# Tuning a minibinder against ribosomal protein bS6

The target is bS6, a protein of the small ribosomal subunit, here from a Chloroflexota bacterium. The site is built mainly from β-strands, with neighbouring loops and part of a helix at its margins.

Target sequence: MASNSVKEGPKVEDKQLRDYELVFIVSPEVGEEALEAIVGSVKQFITDKGGVISDEERWGKRRLAYPIKRFREGNYVLTRFKMKPAWSKELEANLKIAEGILRHLLVRLDS

Starting binder, 71 residues: NLKKKRIKFQRKLLTYLLFNAPPEAQPFLGTIDLNDFDEVIEKILSKLSEEQKKEFEEFSEKAYEEVMKEQ

Backbone model:
């Protein structure tokens, strides 16, 4: 069997940028300016913590099978970025309390 | 490019669940490490009805075909 190449280092993971994808659903009630402000604030948090925005996609309104706060639709936003894993808990906390964001999914990609 | 296709497929499944899973399953979706993908999916499926599981399986098959057609 192949020899195990043990790559043990100090806790480098906390100090290296990792790849993430963030999907979040924005309330259909917000106007276009508010949507841009919400997206911008998410990107600003990431860059303020030394992260790098790689890409952004907007897929428009998509239907929710279960209403969220009476909304049956939400605007889908996908942001790909690099960030230190140490900041993921704070990012999630901010997303949970962000007005206008109905739901989020933060995914750390394997490398 | 199989890694990129796998990640795209996994994103399609997680996004489907984000939009379609019942409230009982949503807590498993907040923050995910893709190394735990299979475990996360299993936990979510445990909260789905049989009908909901069938709908997810149908979506999964279509999503897989869609991703594998891409160049």
């Amino acid at each position: 069997m192949a020899s195990n190449s043990v790559k043990e280092g100090p806790k480098v993971e906390d100090k290296q940028l990792r790849d993430y994808e963030l999907v979040f659903i924005v309330s259909p009630e917000v106007g276009e300016e508010a949507l841009e402000a919400i997206v911008g604030s998410v990107k600003q948090f990431i860059t303020d913590k030394g992260g790098v925005i790689s890409d952004e996609e907007r897929w428009g309104k998509r239907r929710l099978a279960y209403p969220i706060k009476r909304f049956r639709e939400g605007n889908y936003v996908l942001t790909r970025f690099k960030m230190k894993p140490a900041w993921s808990k704070e990012l999630e906390a901010n997303l949970k309390i962000a007005e206008g964001i109905l739901r989020h999914l933060l995914v750390r990609l394997d490398s | 490019n199989l890694k990129k296709k796998r990640i795209k497929f996994q994103r399609k499944l997680l996004t489907y669940l984000l939009f379609n899973a019942p409230p009982e399953a949503q807590p498993f979706l907040g923050t995910i490490d893709l190394n735990d993908f299979d475990e996360v999916i299993e936990k979510i499926l445990s909260k789905l009805s049989e009908e909901q599981k069938k709908e997810f399986e149908e979506f999964s098959e279509k999503a897989y075909e869609e991703v594998m057609k891409e160049q």

The target's strands present nonpolar V23, I25, L105 and V107 among charged E21, R80, R103 and R108. Its Y66 sits in a loop and its E92 in the helix. The binder lays its first helix across the strands, while its residues 30 to 34 form backbone hydrogen bonds with target L106 and R108.

All structures here are computed, and the rankings come from predictions of the interface, not from measured affinities. Each step makes substitutions in the current lead, initially the starting binder, and is compared with it.

## Step 1

With T31M + Q52E, the design ranks higher and becomes the current lead. In the binder's short strand, T31 hydrogen-bonds to target E92 and touches L106. Methionine keeps both partners, bonding to E92 through its backbone, and also reaches target S88. In helix 4, E52 preserves the glutamine's hydrogen bond to target Y66. The wider reach of M31 may help, but the two substitutions cannot be separated.

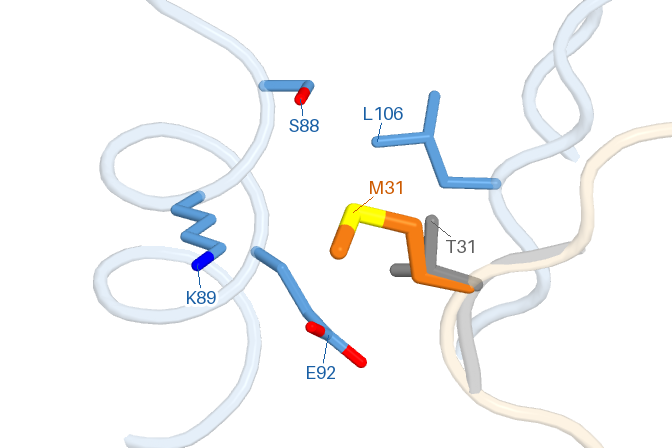
T31M, with the old side chain in gray, the new one in orange, and target S88, K89, E92 and L106 in blue. Here and below, any dashes link polar atoms that lie close in one sampled model; some don't hold up in repeat predictions, and the text doesn't count them.

## Step 2

K3F + L18V + I32W ranks far lower. The prediction cannot place this binder reliably, so there are no new contacts to read. In the lead, K3 only grazes the target, L18 lies against target V23, I25, R103 and L105, and I32 meets L105 from the paired strand. Shortening residue 18 or crowding the strand with tryptophan could each be responsible.

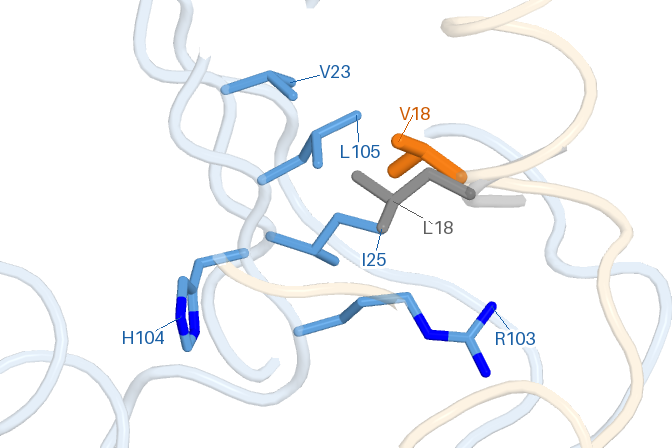
L18V beside target V23, I25, R103, H104 and L105.

## Step 3

L18F + F19M + I32V ranks higher, and all three substitutions are carried forward. At the end of helix 1, F18 retains the leucine's side-chain partners and adds target Y76 and H104, though the backbone bond to R103 goes. M19 keeps only Y76, giving up target I25, R62, L64 and A65. V32 leaves target L105 but preserves the strand pairing.

Nearby, binder L14 gains target V107, and binder T15 trades Y76 for W59. My reading is that an aromatic ring at 18 covers this largely nonpolar patch well enough to offset the losses.

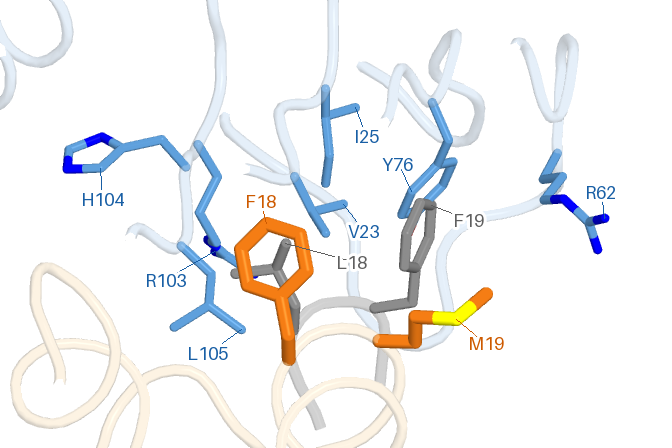
L18F and F19M with target V23, I25, R62, Y76, R103, H104 and L105.

## Step 4

The design carrying K3W + R11E + L34Q ranks far lower, and its placement is too uncertain to interpret. In the lead, helix 1 residue R11 forms a salt bridge with target E21, and loop residue L34 covers target V107 and L109. Glutamate would put like charge beside E21, and glutamine would bring an amide to a nonpolar surface. Either is a plausible cost, and the effect of W3 is unknown.

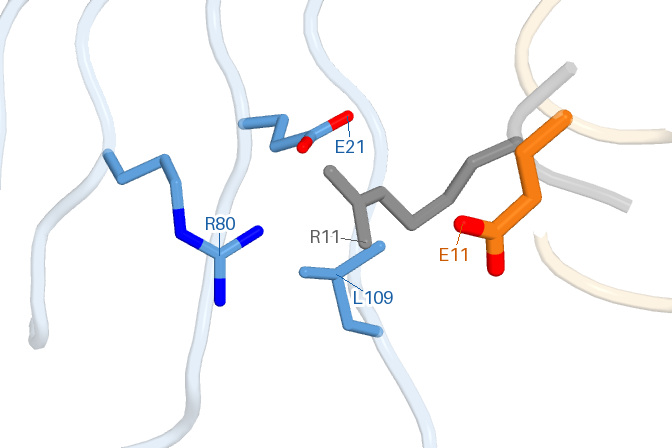
R11E near target E21, R80 and L109.

## Step 5

After K12N + T15I + I44A, the design ranks higher and takes over as the current lead. In helix 1, T15 touches target W59, while isoleucine reaches V23 as well, replacing a hydroxyl with hydrocarbon beside the nonpolar patch. Binder M31 also gains target K89, while binder L29 loses L105. Positions 12 and 44 make no persistent target contact before or after, so I15 is the most visible explanation, although indirect effects remain possible.

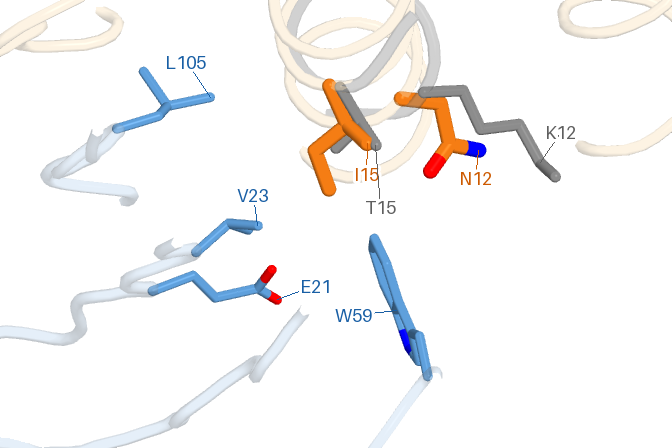
T15I and K12N with target E21, V23, W59 and L105.

## Step 6

F18D + P22Y ranks far lower. D18 forms a salt bridge and a backbone hydrogen bond with target R103 but abandons the rest of the ring's patch. In the following loop, Y22 loses the proline's contact with target Y66, and binder E52 loses its bond to that tyrosine too. An ion pair apparently cannot make up for this much lost contact.

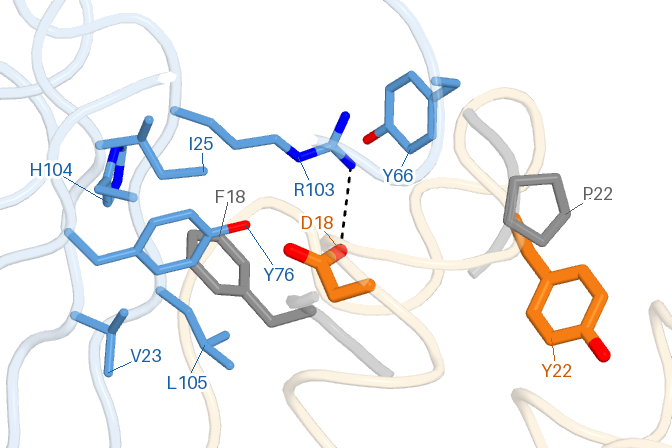
F18D and P22Y with target V23, I25, Y66, Y76, R103, H104 and L105.

## Step 7

Combining R11Q + F18L + L34E gives a design that ranks far lower. Q11 reduces the salt bridge with target E21 to a hydrogen bond, and L18 no longer reaches target Y76 or H104. E34 keeps its backbone pairing but leaves target V107 and brings negative charge close to D110, despite bonding to that residue's backbone. All three could contribute.

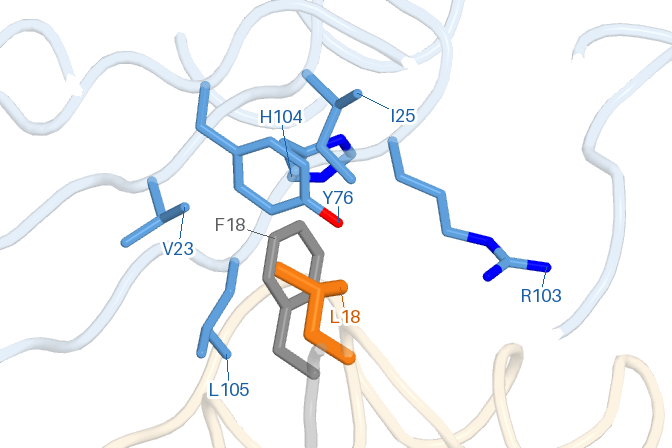
F18L against target V23, I25, Y76, R103, H104 and L105.

## Step 8

I15L + Q26T + L34A ranks lower. L15 touches the same target residues as isoleucine, and T26, in helix 2, hydrogen-bonds to target R103 where glutamine rests against it. A34 keeps target L109 and gains D110 but loses V107. Binder F37 picks up V107 as binder L14 lets go, and F18 loses target Y76. Poorer nonpolar coverage may outweigh the new hydrogen bonds.

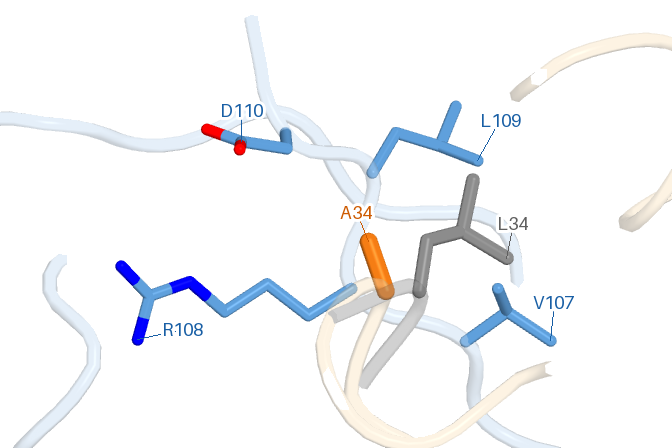
L34A beside target V107, R108, L109 and D110.

## Step 9

With R11F + F18L + L34R, the design ranks far lower. F11 touches target E21 and V107 but cannot form a salt bridge. L18 again falls short of target Y76 and H104, and R34 keeps the backbone pairing while losing V107. The binder recovers contacts with target A65, which seem insufficient compensation.

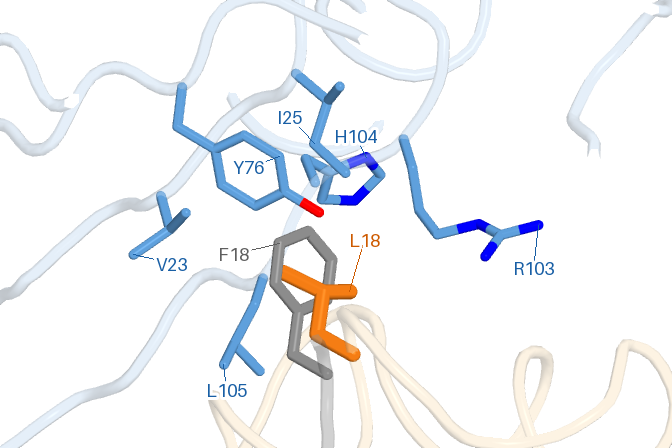
F18L with target V23, I25, Y76, R103, H104 and L105.

## Step 10

M31N + N35K + V40I ranks about the same, so the current lead stays. N31 hydrogen-bonds to target E92 and gives up S88, K89 and L106. Loop residue K35 touches target S111 instead of hydrogen-bonding to it, and position 40 remains off the interface. Binder G30 gains a backbone bond to target H104. The methionine's broad contacts therefore look dispensable, at least in this combination.

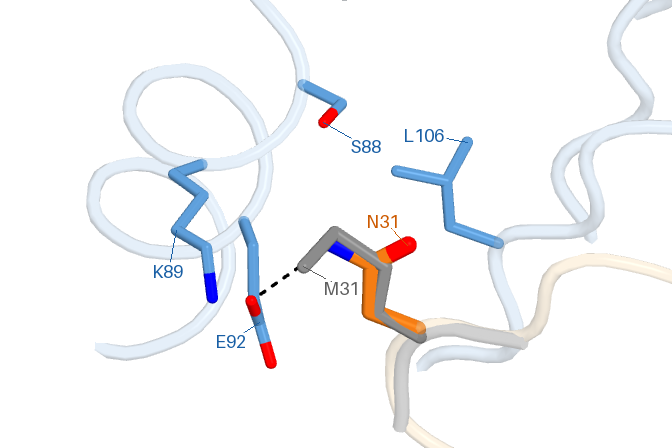
M31N near target S88, K89, E92 and L106.

## Step 11

The variant F18L + Q26P + G30T ranks far lower. L18 now holds only target R103, and P26 loses the glutamine's contact with that arginine. Just before the binder's strand, T30 keeps its backbone bond to target L106 and adds E92 and H104. Binder P23, however, leaves target Y66. Proline, which lacks a backbone NH, may disturb helix 2 and compound the loss of the ring.

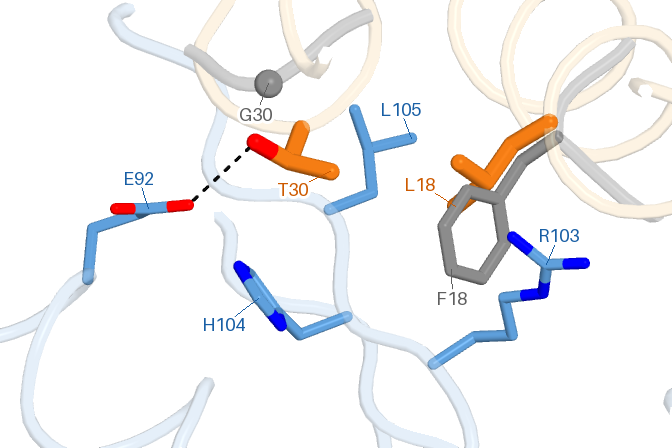
F18L and G30T with target E92, R103, H104 and L105, the old binder laid onto the new pose.

## Step 12

P23G + L34R + E52V ranks far lower. At the start of helix 2, G23 loses the proline's contact with target Y66, and V52 cannot replace the glutamate's hydrogen bond to it. R34 again leaves target V107. Even with F18 retained, weakening the contacts around both Y66 and V107 appears costly.

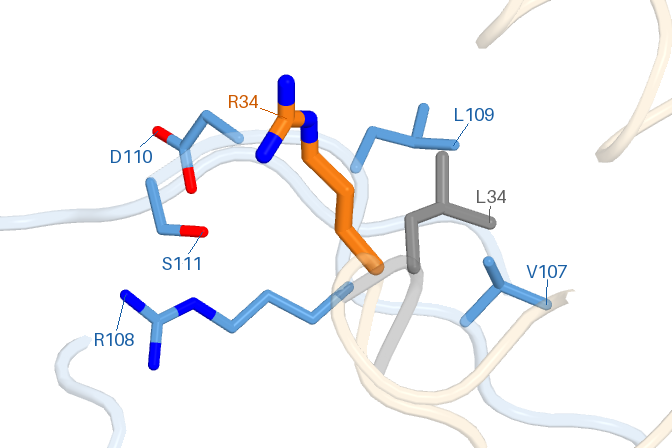
L34R beside target V107, R108, L109, D110 and S111.

## Step 13

F18Y + P23L + D33L also ranks far lower, with no dependable model of the complex. Tyrosine would add a hydroxyl to the ring's largely nonpolar surroundings, L23 replaces a proline that touches target Y66, and L33 removes the strand's salt bridge to target R108. The result cannot tell us whether tyrosine alone would be tolerated.

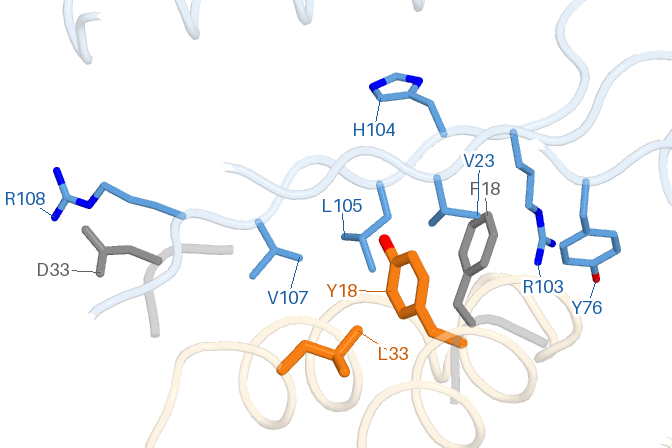
F18Y and D33L with target V23, Y76, R103, H104, L105, V107 and R108.

## Step 14

Introducing L14F + M19R + Q26L leaves the design ranking far lower. The immediate partners survive: F14 touches target V107, R19 touches Y76, and L26 touches R103. However, R19 places positive charge near target R62, and binder D33 loses its salt bridge to R108. Electrostatics may explain the drop, perhaps along with extra bulk at 14.

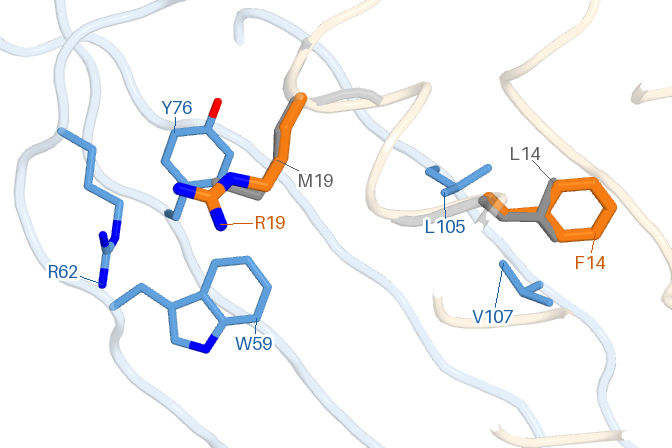
M19R and L14F with target W59, R62, Y76, L105 and V107.

## Step 15

L14K + Q26Y + L29M ranks far lower. Charged K14 only brushes target V107, where leucine makes a steady nonpolar contact. Y26 adds a hydrogen bond to target R103, and position 29 in helix 2 stays marginal. Binder M31 also loses target S88 and K89. Lysine on a nonpolar surface is my main suspect, though it is not tested alone.

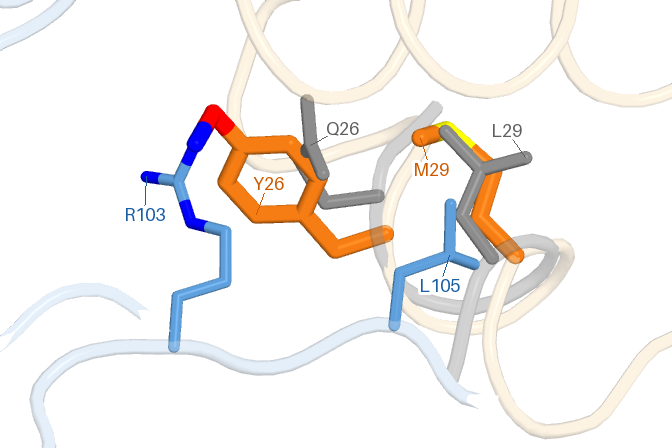
Q26Y and L29M near target R103 and L105.

## Step 16

The pair L14W + P23A ranks far lower, and the prediction finds no convincing placement. Tryptophan may be too large for the space L14 occupies against target V107, while alanine offers target Y66 less surface than proline does. Both explanations rest on the lead's contacts alone.

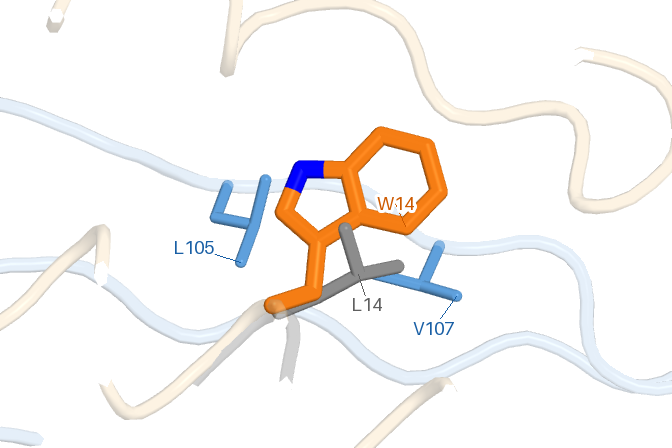
L14W beside target L105 and V107.

## Step 17

With F18L + V32I + E52L, the design ranks far lower. L18 retains only target R103 and L105, and L52 loses the hydrogen bond to target Y66. I32 regains target L105 with its strand pairing intact. Since L18 and I32 both occur in the starting binder, the cost probably reflects their changed surroundings or the loss at 52.

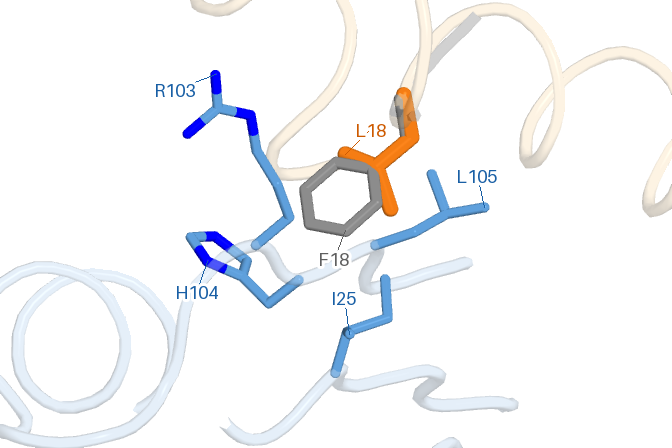
F18L with target I25, R103, H104 and L105, the old binder laid onto the new pose.

## Step 18

N20D + E52L ranks far lower. At the end of helix 1, N20 only skims target A65 and Y66, whereas D20 bonds to the Y66 backbone and to Y76. L52 again lacks steady target contact. The binder shifts, taking F18 off target V23 and I25, and L14 off V107. The new polar contacts seem to come at the expense of the central nonpolar ones.

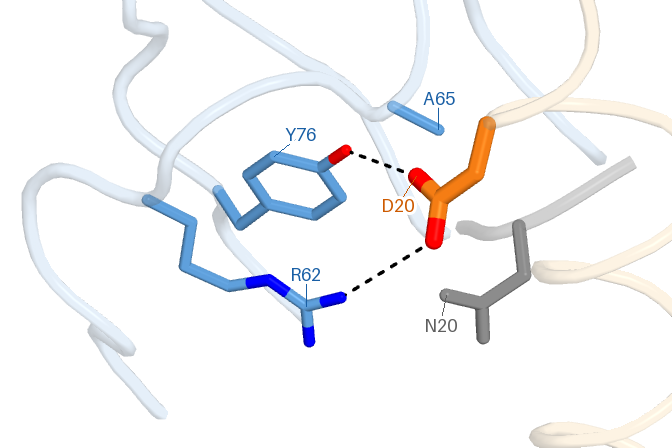
N20D near target R62, A65 and Y76.

## Step 19

P23L + Q26D + G30D ranks lower. D26 forms a salt bridge with target R103, and D30 forms one with K96 while keeping its backbone bond to L106. But D30 also sits near negatively charged target E92, which loses its bond to binder M31, and L23 gives up target Y66. These costs may outweigh the added ion pairs.

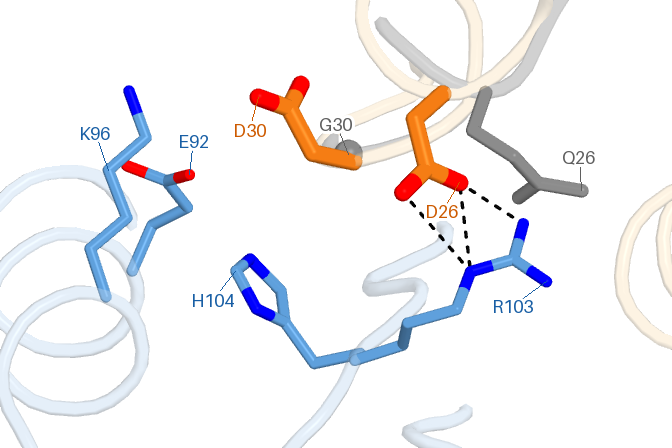
G30D and Q26D with target E92, K96, R103 and H104.

## The final design

The best design is the lead from step 5, carrying K12N + T15I + L18F + F19M + T31M + I32V + I44A + Q52E. It ranks far higher than the starting binder and its interface is predicted with confidence, although real binding remains untested.

Final sequence: NLKKKRIKFQRNLLIYLFMNAPPEAQPFLGMVDLNDFDEVIEKALSKLSEEEKKEFEEFSEKAYEEVMKEQ

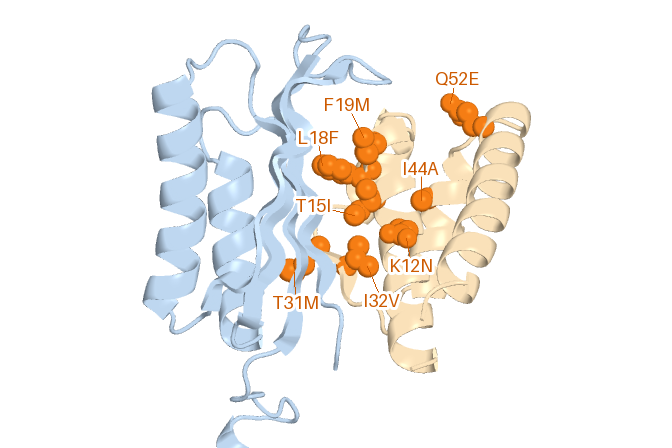
The final complex, with the target in pale blue, the binder in pale orange, and side chains that differ from the start as orange spheres.

## What this target wants from a binder

Because every step combines substitutions, each positional preference is an inference. The predictions favor a helix that covers the target's nonpolar strand surface: phenylalanine at binder position 18 over V23, I25, Y76 and L105, isoleucine at 15 against V23 and W59, and leucine at 14 against V107. Every variant that replaces F18 or L14 ranks far lower.

They also favor backbone pairing with target L106 and R108, with a compact valine at binder position 32 and leucine at 34 covering target V107 and L109. Position 31 looks more permissive, accepting methionine or asparagine in the combinations tried.

Around this core, the preferred design keeps binder R11 paired with target E21 and binder D33 with target R108. It meets target Y66 with prolines at 22 and 23 and a hydrogen-bonding side chain at 52.

The predictions disfavor charged or much bulkier residues at 14, smaller or polar ones at 18 and 34, and aliphatic ones at 52. Like charge beside target E21, R62, E92 or D110 also accompanies lower rankings. Extra hydrogen bonds and salt bridges never rescue a design here once it has given up the nonpolar contacts of F18, L14, L34 or the two prolines.